The starting design was an antibody Fv modelled against a DUF559 domain-containing protein from Hyphomonadaceae, with loops from both variable domains spread over a patch of helix, strand and loop.

Target sequence: MTRRPDIHLARNLRQDMNAPEHVAWKALRGLRKYGFPVRRQHPIGGYVADFVVMSAQLVIEIDGSVHGSDGARQADAERQAYLESQGWEVLRIAAGDAMSGDYVFSLVSGKLGL

Starting design: VH: QVQLVQSGAEVKKPGSSVKVSCKASGGTSRNYRISWVRQAPGQGLEWMGWILLNGGFTNYAQKFQGRVIITADESSNTAYMELNSLKSEDTAVYYCAKEVRLLVISGGSPSWSPVFIWGQGTMVTVSS VL: DIVLTQTPLSLPVSLGDQASISCRSSQSLLSSSGGTDLHWYLQKPGQSPKLLIYKISNRFSGVPDRFSGSGSGTDFTLKISRVEAEDLGVYFCSQTLVLLRLTFGAGTKLELK

Here is the predicted structure of the unmutated complex.
Amino acid sequence: MTRRPDIHLARNLRQDMNAPEHVAWKALRGLRKYGFPVRRQHPIGGYVADFVVMSAQLVIEIDGSVHGSDGARQADAERQAYLESQGWEVLRIAAGDAMSGDYVFSLVSGKLGL
Amino acid sequence: QVQLVQSGAEVKKPGSSVKVSCKASGGTSRNYRISWVRQAPGQGLEWMGWILLNGGFTNYAQKFQGRVIITADESSNTAYMELNSLKSEDTAVYYCAKEVRLLVISGGSPSWSPVFIWGQGTMVTVSS
Amino acid sequence: DIVLTQTPLSLPVSLGDQASISCRSSQSLLSSSGGTDLHWYLQKPGQSPKLLIYKISNRFSGVPDRFSGSGSGTDFTLKISRVEAEDLGVYFCSQTLVLLRLTFGAGTKLELK
Repeated sequence: MTRRPDIHLARNLRQDMNAPEHVAWKALRGLRKYGFPVRRQHPIGGYVADFVVMSAQLVIEIDGSVHGSDGARQADAERQAYLESQGWEVLRIAAGDAMSGDYVFSLVSGKLGL
Repeated sequence: QVQLVQSGAEVKKPGSSVKVSCKASGGTSRNYRISWVRQAPGQGLEWMGWILLNGGFTNYAQKFQGRVIITADESSNTAYMELNSLKSEDTAVYYCAKEVRLLVISGGSPSWSPVFIWGQGTMVTVSS
Repeated sequence: DIVLTQTPLSLPVSLGDQASISCRSSQSLLSSSGGTDLHWYLQKPGQSPKLLIYKISNRFSGVPDRFSGSGSGTDFTLKISRVEAEDLGVYFCSQTLVLLRLTFGAGTKLELK
């Protein structure tokens, strides 16, 4: 039986790459009882939003992109402008900040006026 | 250009209800968030609540929770605000305000700002 | 809740004067996307509020260039370089950072003398 040498590294990388979104999701689920159910990976036009609050027409994006790429920054700006033009409000949360579920919940609750 | 036309002035007795209409026309967007704001004589602006026309979601200010009902008829582009159990303190001009999105150009990267366009107002007088 | 504090509450002027109106927010209005959700409305006597300036400094269509807005974070200013009679009325600042909770300043009445 051949074991791929990178299996444990790949598992660790997947956990690291998903951690901010996972922490954010766990926090955002708590909004349901206040009348703000959150959906994940929601399609809007040609884009897929990380999280949406349909009852407030709010998009929540975890900014985990590689900083410093001009192409990535331009694409992010175009995405945000499109969503805004369609009536969505966009709240961007840096991946480092998203590692605090209490911060995520507080920030989004504040945006919603809770 | 968005225009909002509200129903006419009303005189009401304490304990009764009032329902104010707000018909939107022109420059339509997919997001029809309509807020209701009142202004008592000589006072500032007091937000009451809003409705998101996409899906019919509502949110009310704590002060009005349980007394205000905001509804909409999408087919006629009309929103309604009903205020129950009226008191003399509810004497005010009632405004509807519709969200529109305005272009902001900053550093060559466009963005869109939510702002409000206001109706003409509806005077509601509550007196014995 | 965000509190917007306007000063002065009454601003007597002569026509042709420069006018300056302040709005202070109880918390930063800077959004995570870098924009600032502070707007100005003018309510002329007997009229509904009309949008004047949005996102600090953007003049709405038809607003004369004698109106300018500035500020950042929690402190914002509306300036009128040369007051005209049509500028008289009550000026309100407003925020849209909190989507479901609109708030307004108490207003600044711009009046003659």

Numbering is sequential along each chain; binder residues are marked VH or VL, and all others belong to the target. CDR-H3 lay against the helix bearing Ala81, Glu84 and Ser85, while CDR-H2 covered Met54, Ser55 and Gln57. CDR-L3 reached the hydrophobic Phe36, Leu58 and Leu112. Structures and outcomes alike came from computational prediction, not from an assay. Each round was built on and compared with the baseline, the best design up to that point.

## Round 1

VH Pro110→Lys with VH Trp112→Tyr scored above the starting design and became the baseline. The smaller ring kept the packing on Ala81, Glu84 and Ser85, while VH position 110 still only grazed Ala81. VH Leu52 gained contact with Ala56, and VL Arg101 lost its hydrogen bond to Gly113. These shifts did not clearly explain the gain.

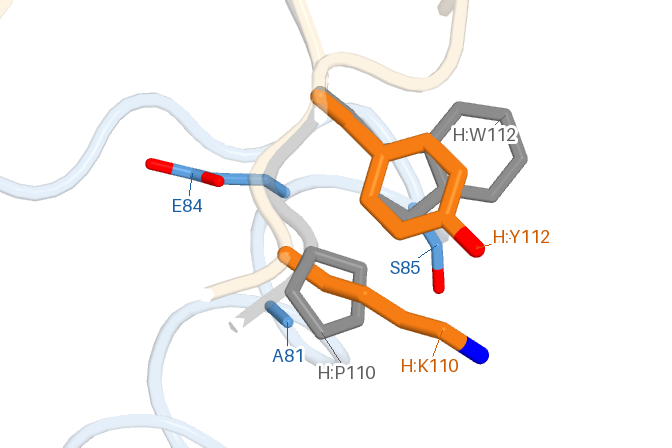
VH Trp112→Tyr and VH Pro110→Lys beside Ala81, Glu84 and Ser85, with old side chains gray, new ones orange and target residues blue. Here and below, any dashes link polar atoms that lie close in one sampled model; a bond that most other predictions lack is treated as absent in the text.

## Round 2

VH Phe57→Leu, VH Arg101→Lys and VH Tyr112→Ile together scored far below the baseline. No reliable pose emerged. VH Arg101 had hydrogen-bonded to the backbone of Glu84, Gly87 and Trp88, a network that lysine may be unable to span despite its matching charge.

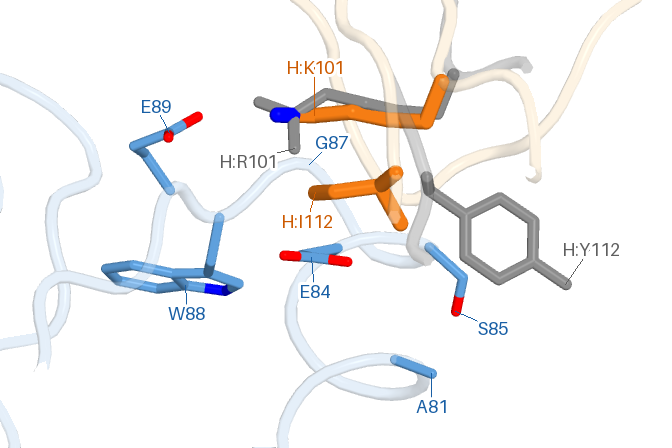
VH Arg101→Lys and VH Tyr112→Ile overlaid on the baseline pose near Glu84, Gly87 and Trp88.

## Round 3

Pairing VH Arg101→Phe with VL Asp37→Tyr was predicted to be strongly deleterious. The Fv moved: VH Phe101 lay against Pro20, Ala95, Gly96 and Met99, and VL position 37 left Glu89 for Asn18. A phenyl ring cannot donate arginine's hydrogen bonds, which may have released the original pose.

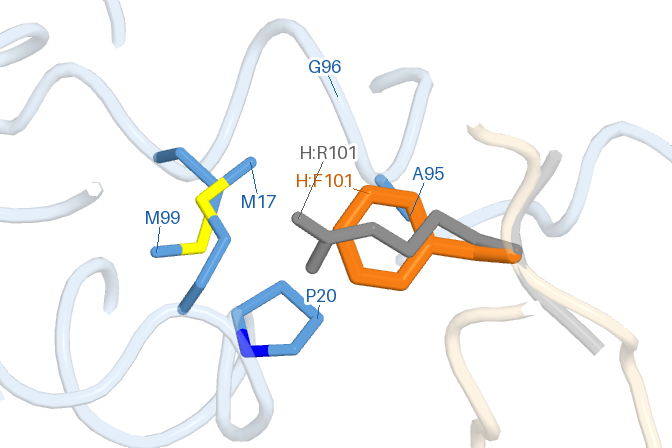
VH Arg101→Phe near Pro20, Ala95 and Met99, with the baseline binder overlaid on the variant's pose.

## Round 4

VH Arg101→Phe with VH Tyr112→Ser scored far below the baseline. The Fv could not be placed with confidence, plausibly because both the arginine's hydrogen bonds and the tyrosine's packing on the helix had been removed.

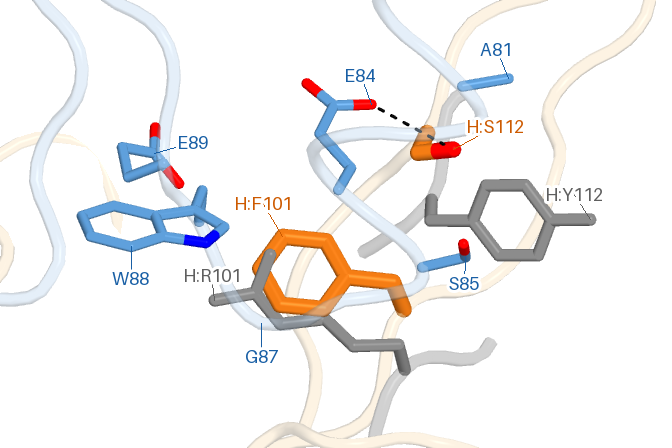
VH Arg101→Phe and VH Tyr112→Ser with Ala81, Glu84 and Gly87.

## Round 5

The combination of VH Phe57→Leu, VL Asp37→Asn and VL Leu97→Tyr was predicted to be deleterious. VH Leu57 kept Ser55 but lost Met54, and packing on Gly87 and Ala56 lapsed at VH Tyr32 and VH Leu52, respectively. VL Tyr97 retained the backbone hydrogen bond to Lys111. Removing the negative charge near Glu89 apparently did not offset the lost packing.

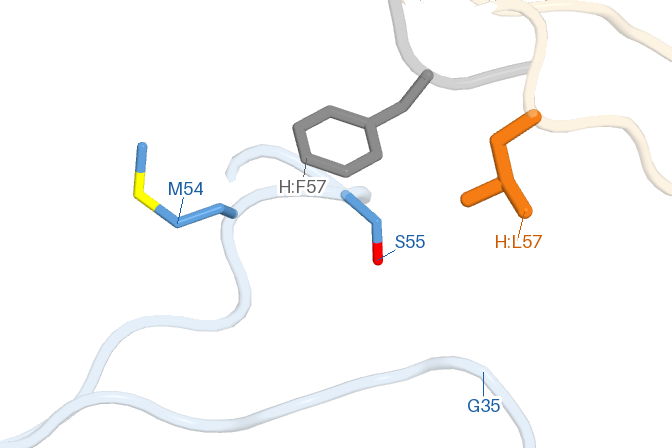
VH Phe57→Leu beside Met54 and Ser55.

## Round 6

With VH Phe57→Tyr and VH Arg101→Phe, the design scored far below the baseline. Its placement was uncertain. Tyrosine preserved the ring that had covered Met54 and Ser55, so losing the arginine's hydrogen bonds seemed the likelier cause.

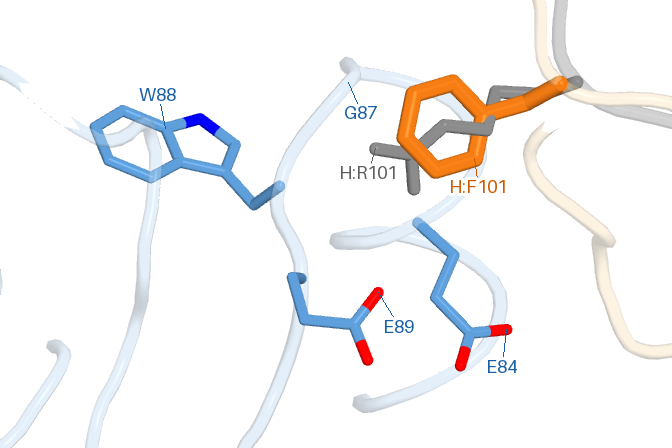
VH Arg101→Phe with Glu84, Gly87 and Trp88.

## Round 7

VH Tyr112→Leu, VL Leu99→Ile and VL Leu100→Ile scored below the baseline. Both isoleucines kept the leucines' partners, whereas VH Leu112 held Glu84 and Ser85 but no longer reached Ala81. VH Leu52 also lost Ala56. Thinner coverage of the helix may have contributed.

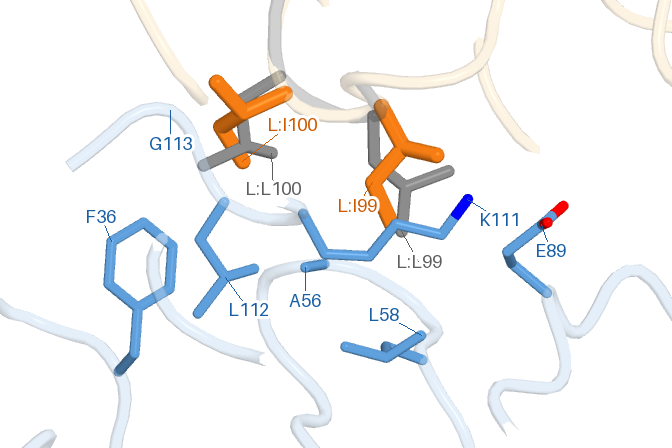
VL Leu99→Ile and VL Leu100→Ile among Phe36, Leu58, Lys111 and Leu112.

## Round 8

Introducing VH Asn31→Phe, VH Ser111→Lys and VL Ser33→Gln was predicted to be deleterious. VH Phe31 traded a backbone hydrogen bond to Gln57 for packing on Ser85, Gln86 and Gly87, and VH Lys111 remained marginal to Glu84. VL position 33, previously peripheral, gained packing and a hydrogen bond at Arg92. The new contacts perhaps failed to repay the loss at Gln57 and that of VH Leu52 on Ala56.

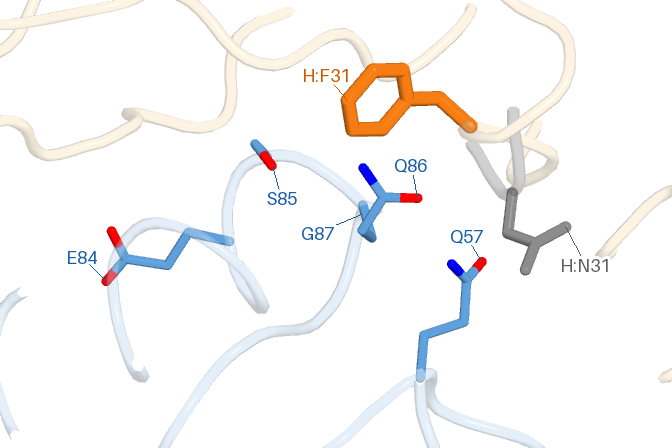
VH Asn31→Phe near Gln57, Ser85, Gln86 and Gly87.

## Round 9

VH Arg30→Ser, VH Gly55→Tyr and VH Tyr112→Arg scored far below the baseline, with no dependable pose. VH Arg30 had hydrogen-bonded to the Ser85 backbone and VH Tyr112 had covered the same helix, so both holds may have weakened. VH Gly55 had made no steady contact.

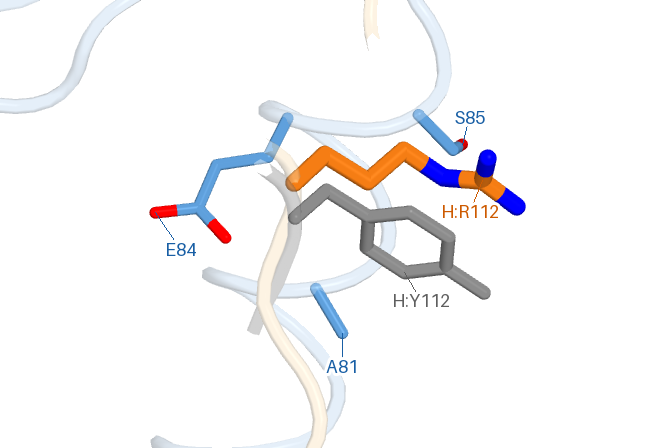
VH Tyr112→Arg with Ala81, Glu84 and Ser85.

## Round 10

VH Phe57→Tyr with VH Tyr112→Ser was predicted to be strongly deleterious. The serine hydrogen-bonded to Glu84 but gave up the ring's packing, and VH Tyr57 kept only Ser55. VH Tyr32 lost its packing on Gly87, and VH Arg101 its hydrogen bond there, suggesting that a small residue on the helix loosened its neighbours.

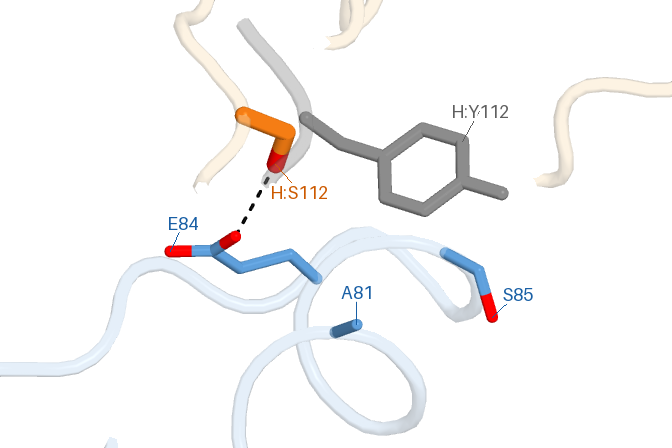
VH Tyr112→Ser beside Ala81, Glu84 and Ser85.

## Round 11

The variant carrying VH Arg101→Pro, VH Tyr112→Phe and VL Leu100→Glu scored far below the baseline. Its pose was unresolved. Proline removed hydrogen-bond donors and glutamate put charge where leucine had met Phe36 and Leu112; either probably mattered more than the missing tyrosine hydroxyl.

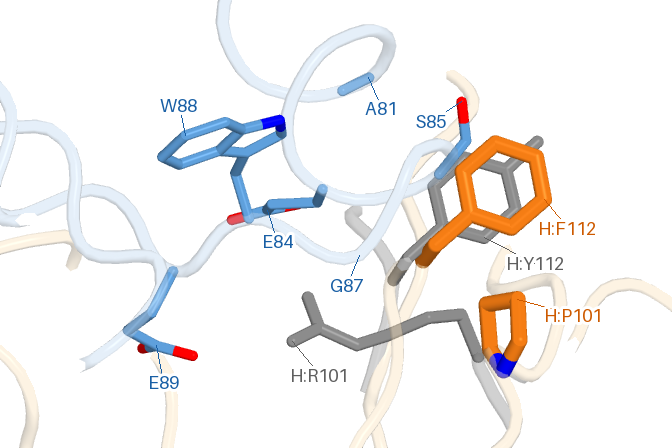
VH Tyr112→Phe and VH Arg101→Pro overlaid on the baseline pose near Glu84, Ser85 and Gly87.

## Round 12

VL Val98→Asn and VL Leu100→Glu were jointly predicted to be strongly deleterious. No trustworthy complex resulted. VL Val98 had only brushed the stretch from Gly110 to Gly113, so the cost of burying a carboxylate against Phe36 and Leu112 was the more plausible explanation.

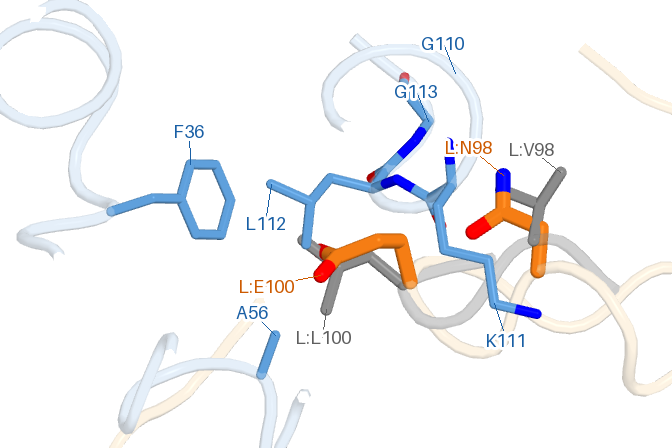
VL Leu100→Glu and VL Val98→Asn overlaid on the baseline pose near Phe36, Lys111 and Leu112.

## Round 13

VH Ser111→Val, VL Ser33→Asn and VL Val98→Gly scored far below the baseline and left the pose in doubt. All three original residues had made only glancing contacts, which did not explain the result. Altered loop conformation was one possibility.

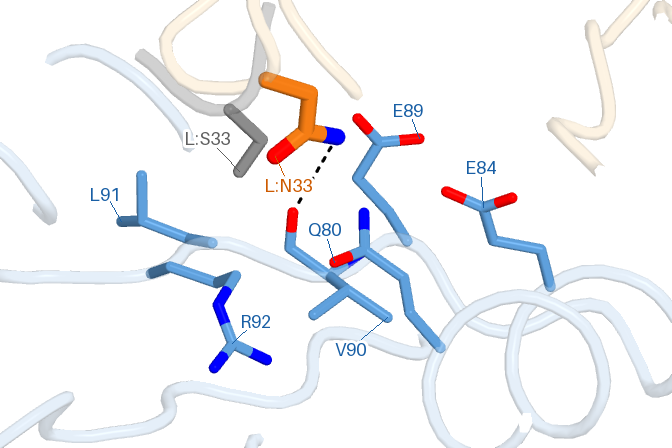
VL Ser33→Asn with Gln80, Val90 and Arg92.

## Round 14

Combining VH Asn31→Trp, VL Leu97→Glu and VL Leu99→Arg was predicted to be strongly deleterious. VL Arg99 lost the leucine's packing on Leu58, Glu89 and Lys111 and its backbone pairing with Lys111, while VL Leu100 left Phe36. VL Glu97 kept its backbone hydrogen bond but brought like charge near Glu89. Disruption of CDR-L3 probably outweighed the packing that VH Trp31 added on Gln57.

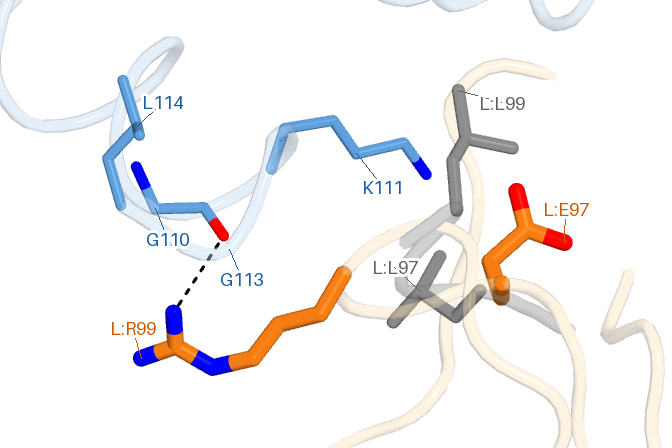
VL Leu99→Arg and VL Leu97→Glu near Lys111, Gly113 and Leu114, with the baseline binder overlaid on the variant's pose.

## Round 15

VH Tyr32→Asn, VH Arg101→Ile and VL Leu99→Ser scored far below the baseline. No convincing placement was found. Both original VH residues had rested on Gly87 and the VL leucine on Leu58, so the two domains may have lost their footing together.

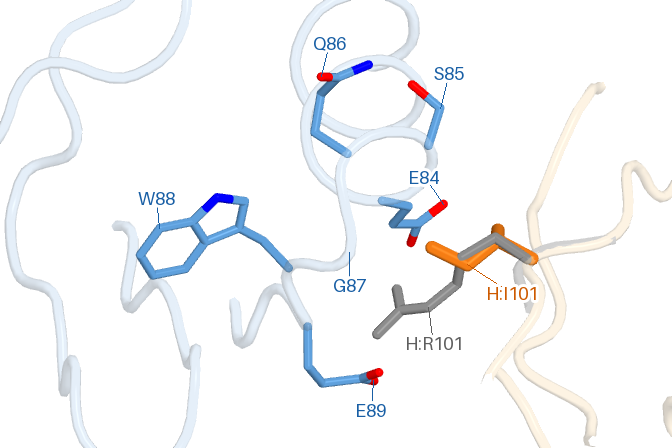
VH Arg101→Ile overlaid on the baseline pose near Glu84, Gly87 and Trp88.

## Round 16

VH Phe57→Tyr, VL Leu97→Tyr and VL Arg101→Lys were together predicted to be beneficial and were carried forward. VH Tyr57 kept Met54 and Ser55, VL Tyr97 added packing on Lys111, and VL Lys101 skimmed Gly113 where arginine had lacked steady contact. VL Leu100 gained packing on Leu114 and backbone pairing with Leu112. VH Asn54 formed a hydrogen bond to Gln57, although VH Leu52 lost Ser55 and Ala56. Closer seating of CDR-L3 may explain the gain, but no mutation was isolated, and each tyrosine had earlier appeared in a deleterious combination.

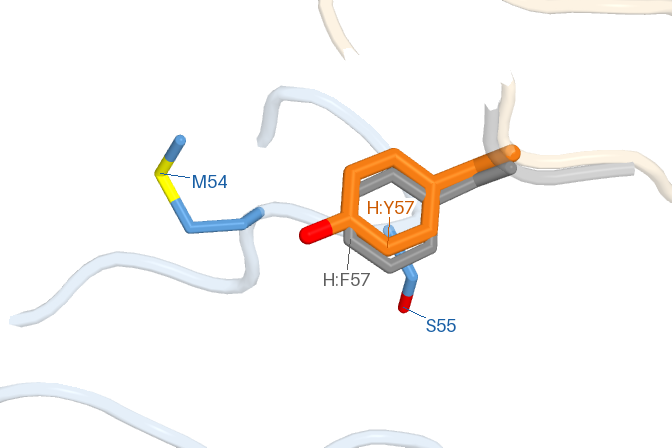
VH Phe57→Tyr beside Met54 and Ser55.

## Round 17

VH Arg33→Tyr, VL Ser32→Pro and VL Leu99→Ile scored far below the new baseline, without a reliable pose. VH Arg33 and VL Ser32 had hydrogen-bonded to the backbone of Ala56 and Arg92, respectively. Losing these bonds seemed the likelier cause, since VL Ile99 had kept its contacts in round 7.

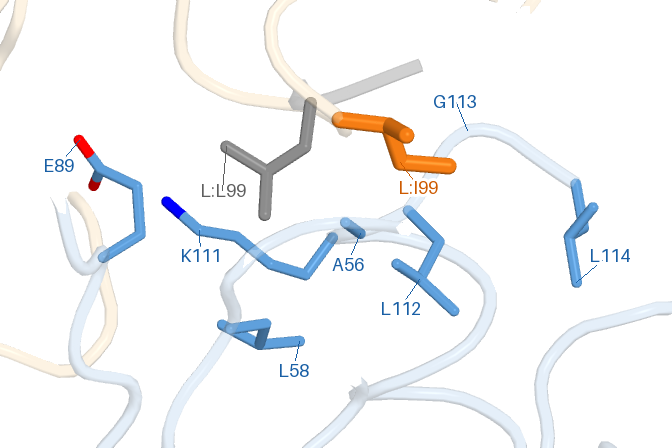
VL Leu99→Ile overlaid on the baseline pose near Leu58, Glu89 and Lys111.

## The final design and the target's preferences

The best design came from round 16 and carried VH Phe57→Tyr, VH Pro110→Lys, VH Trp112→Tyr, VL Leu97→Tyr and VL Arg101→Lys. It scored far above the start, with a moderately confident predicted interface.

Final design: VH: QVQLVQSGAEVKKPGSSVKVSCKASGGTSRNYRISWVRQAPGQGLEWMGWILLNGGYTNYAQKFQGRVIITADESSNTAYMELNSLKSEDTAVYYCAKEVRLLVISGGSKSYSPVFIWGQGTMVTVSS VL: DIVLTQTPLSLPVSLGDQASISCRSSQSLLSSSGGTDLHWYLQKPGQSPKLLIYKISNRFSGVPDRFSGSGSGTDFTLKISRVEAEDLGVYFCSQTYVLLKLTFGAGTKLELK

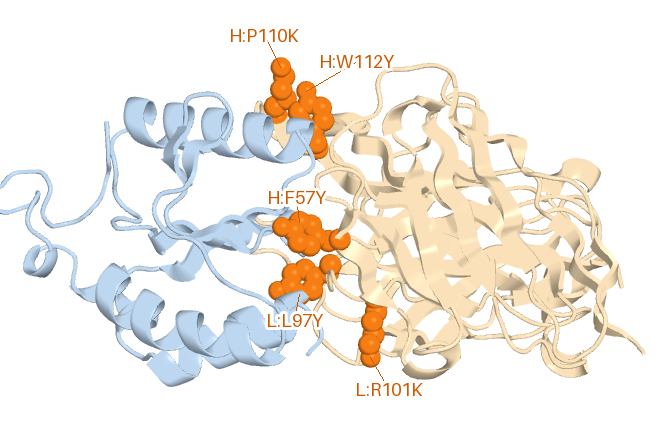
The final complex, with the target pale blue, the binder pale orange and side chains differing from the start as orange spheres.

The predictions favored hydrogen bonds to the target's exposed backbone, flanked by aromatic and aliphatic packing. At the helix end, this meant arginine at VH 101, whose replacement always accompanied a large drop, and tyrosine at VH 112. They also favored an aromatic ring at VH 57 over Met54, leucines at VL 99 and VL 100 against Leu58, Phe36 and Leu112, and, in the final combination, tyrosine at VL 97 along Lys111. VH Arg33 and VL Ser32 appeared worth keeping for their bonds to the target backbone.

Because mutations always came in groups, these preferences remained inferences. The predictions argued against charge at the CDR-L3 leucines, added acid near Glu89 and small or non-aromatic residues at VH 112, and gave no support to lysine as a substitute for VH Arg101.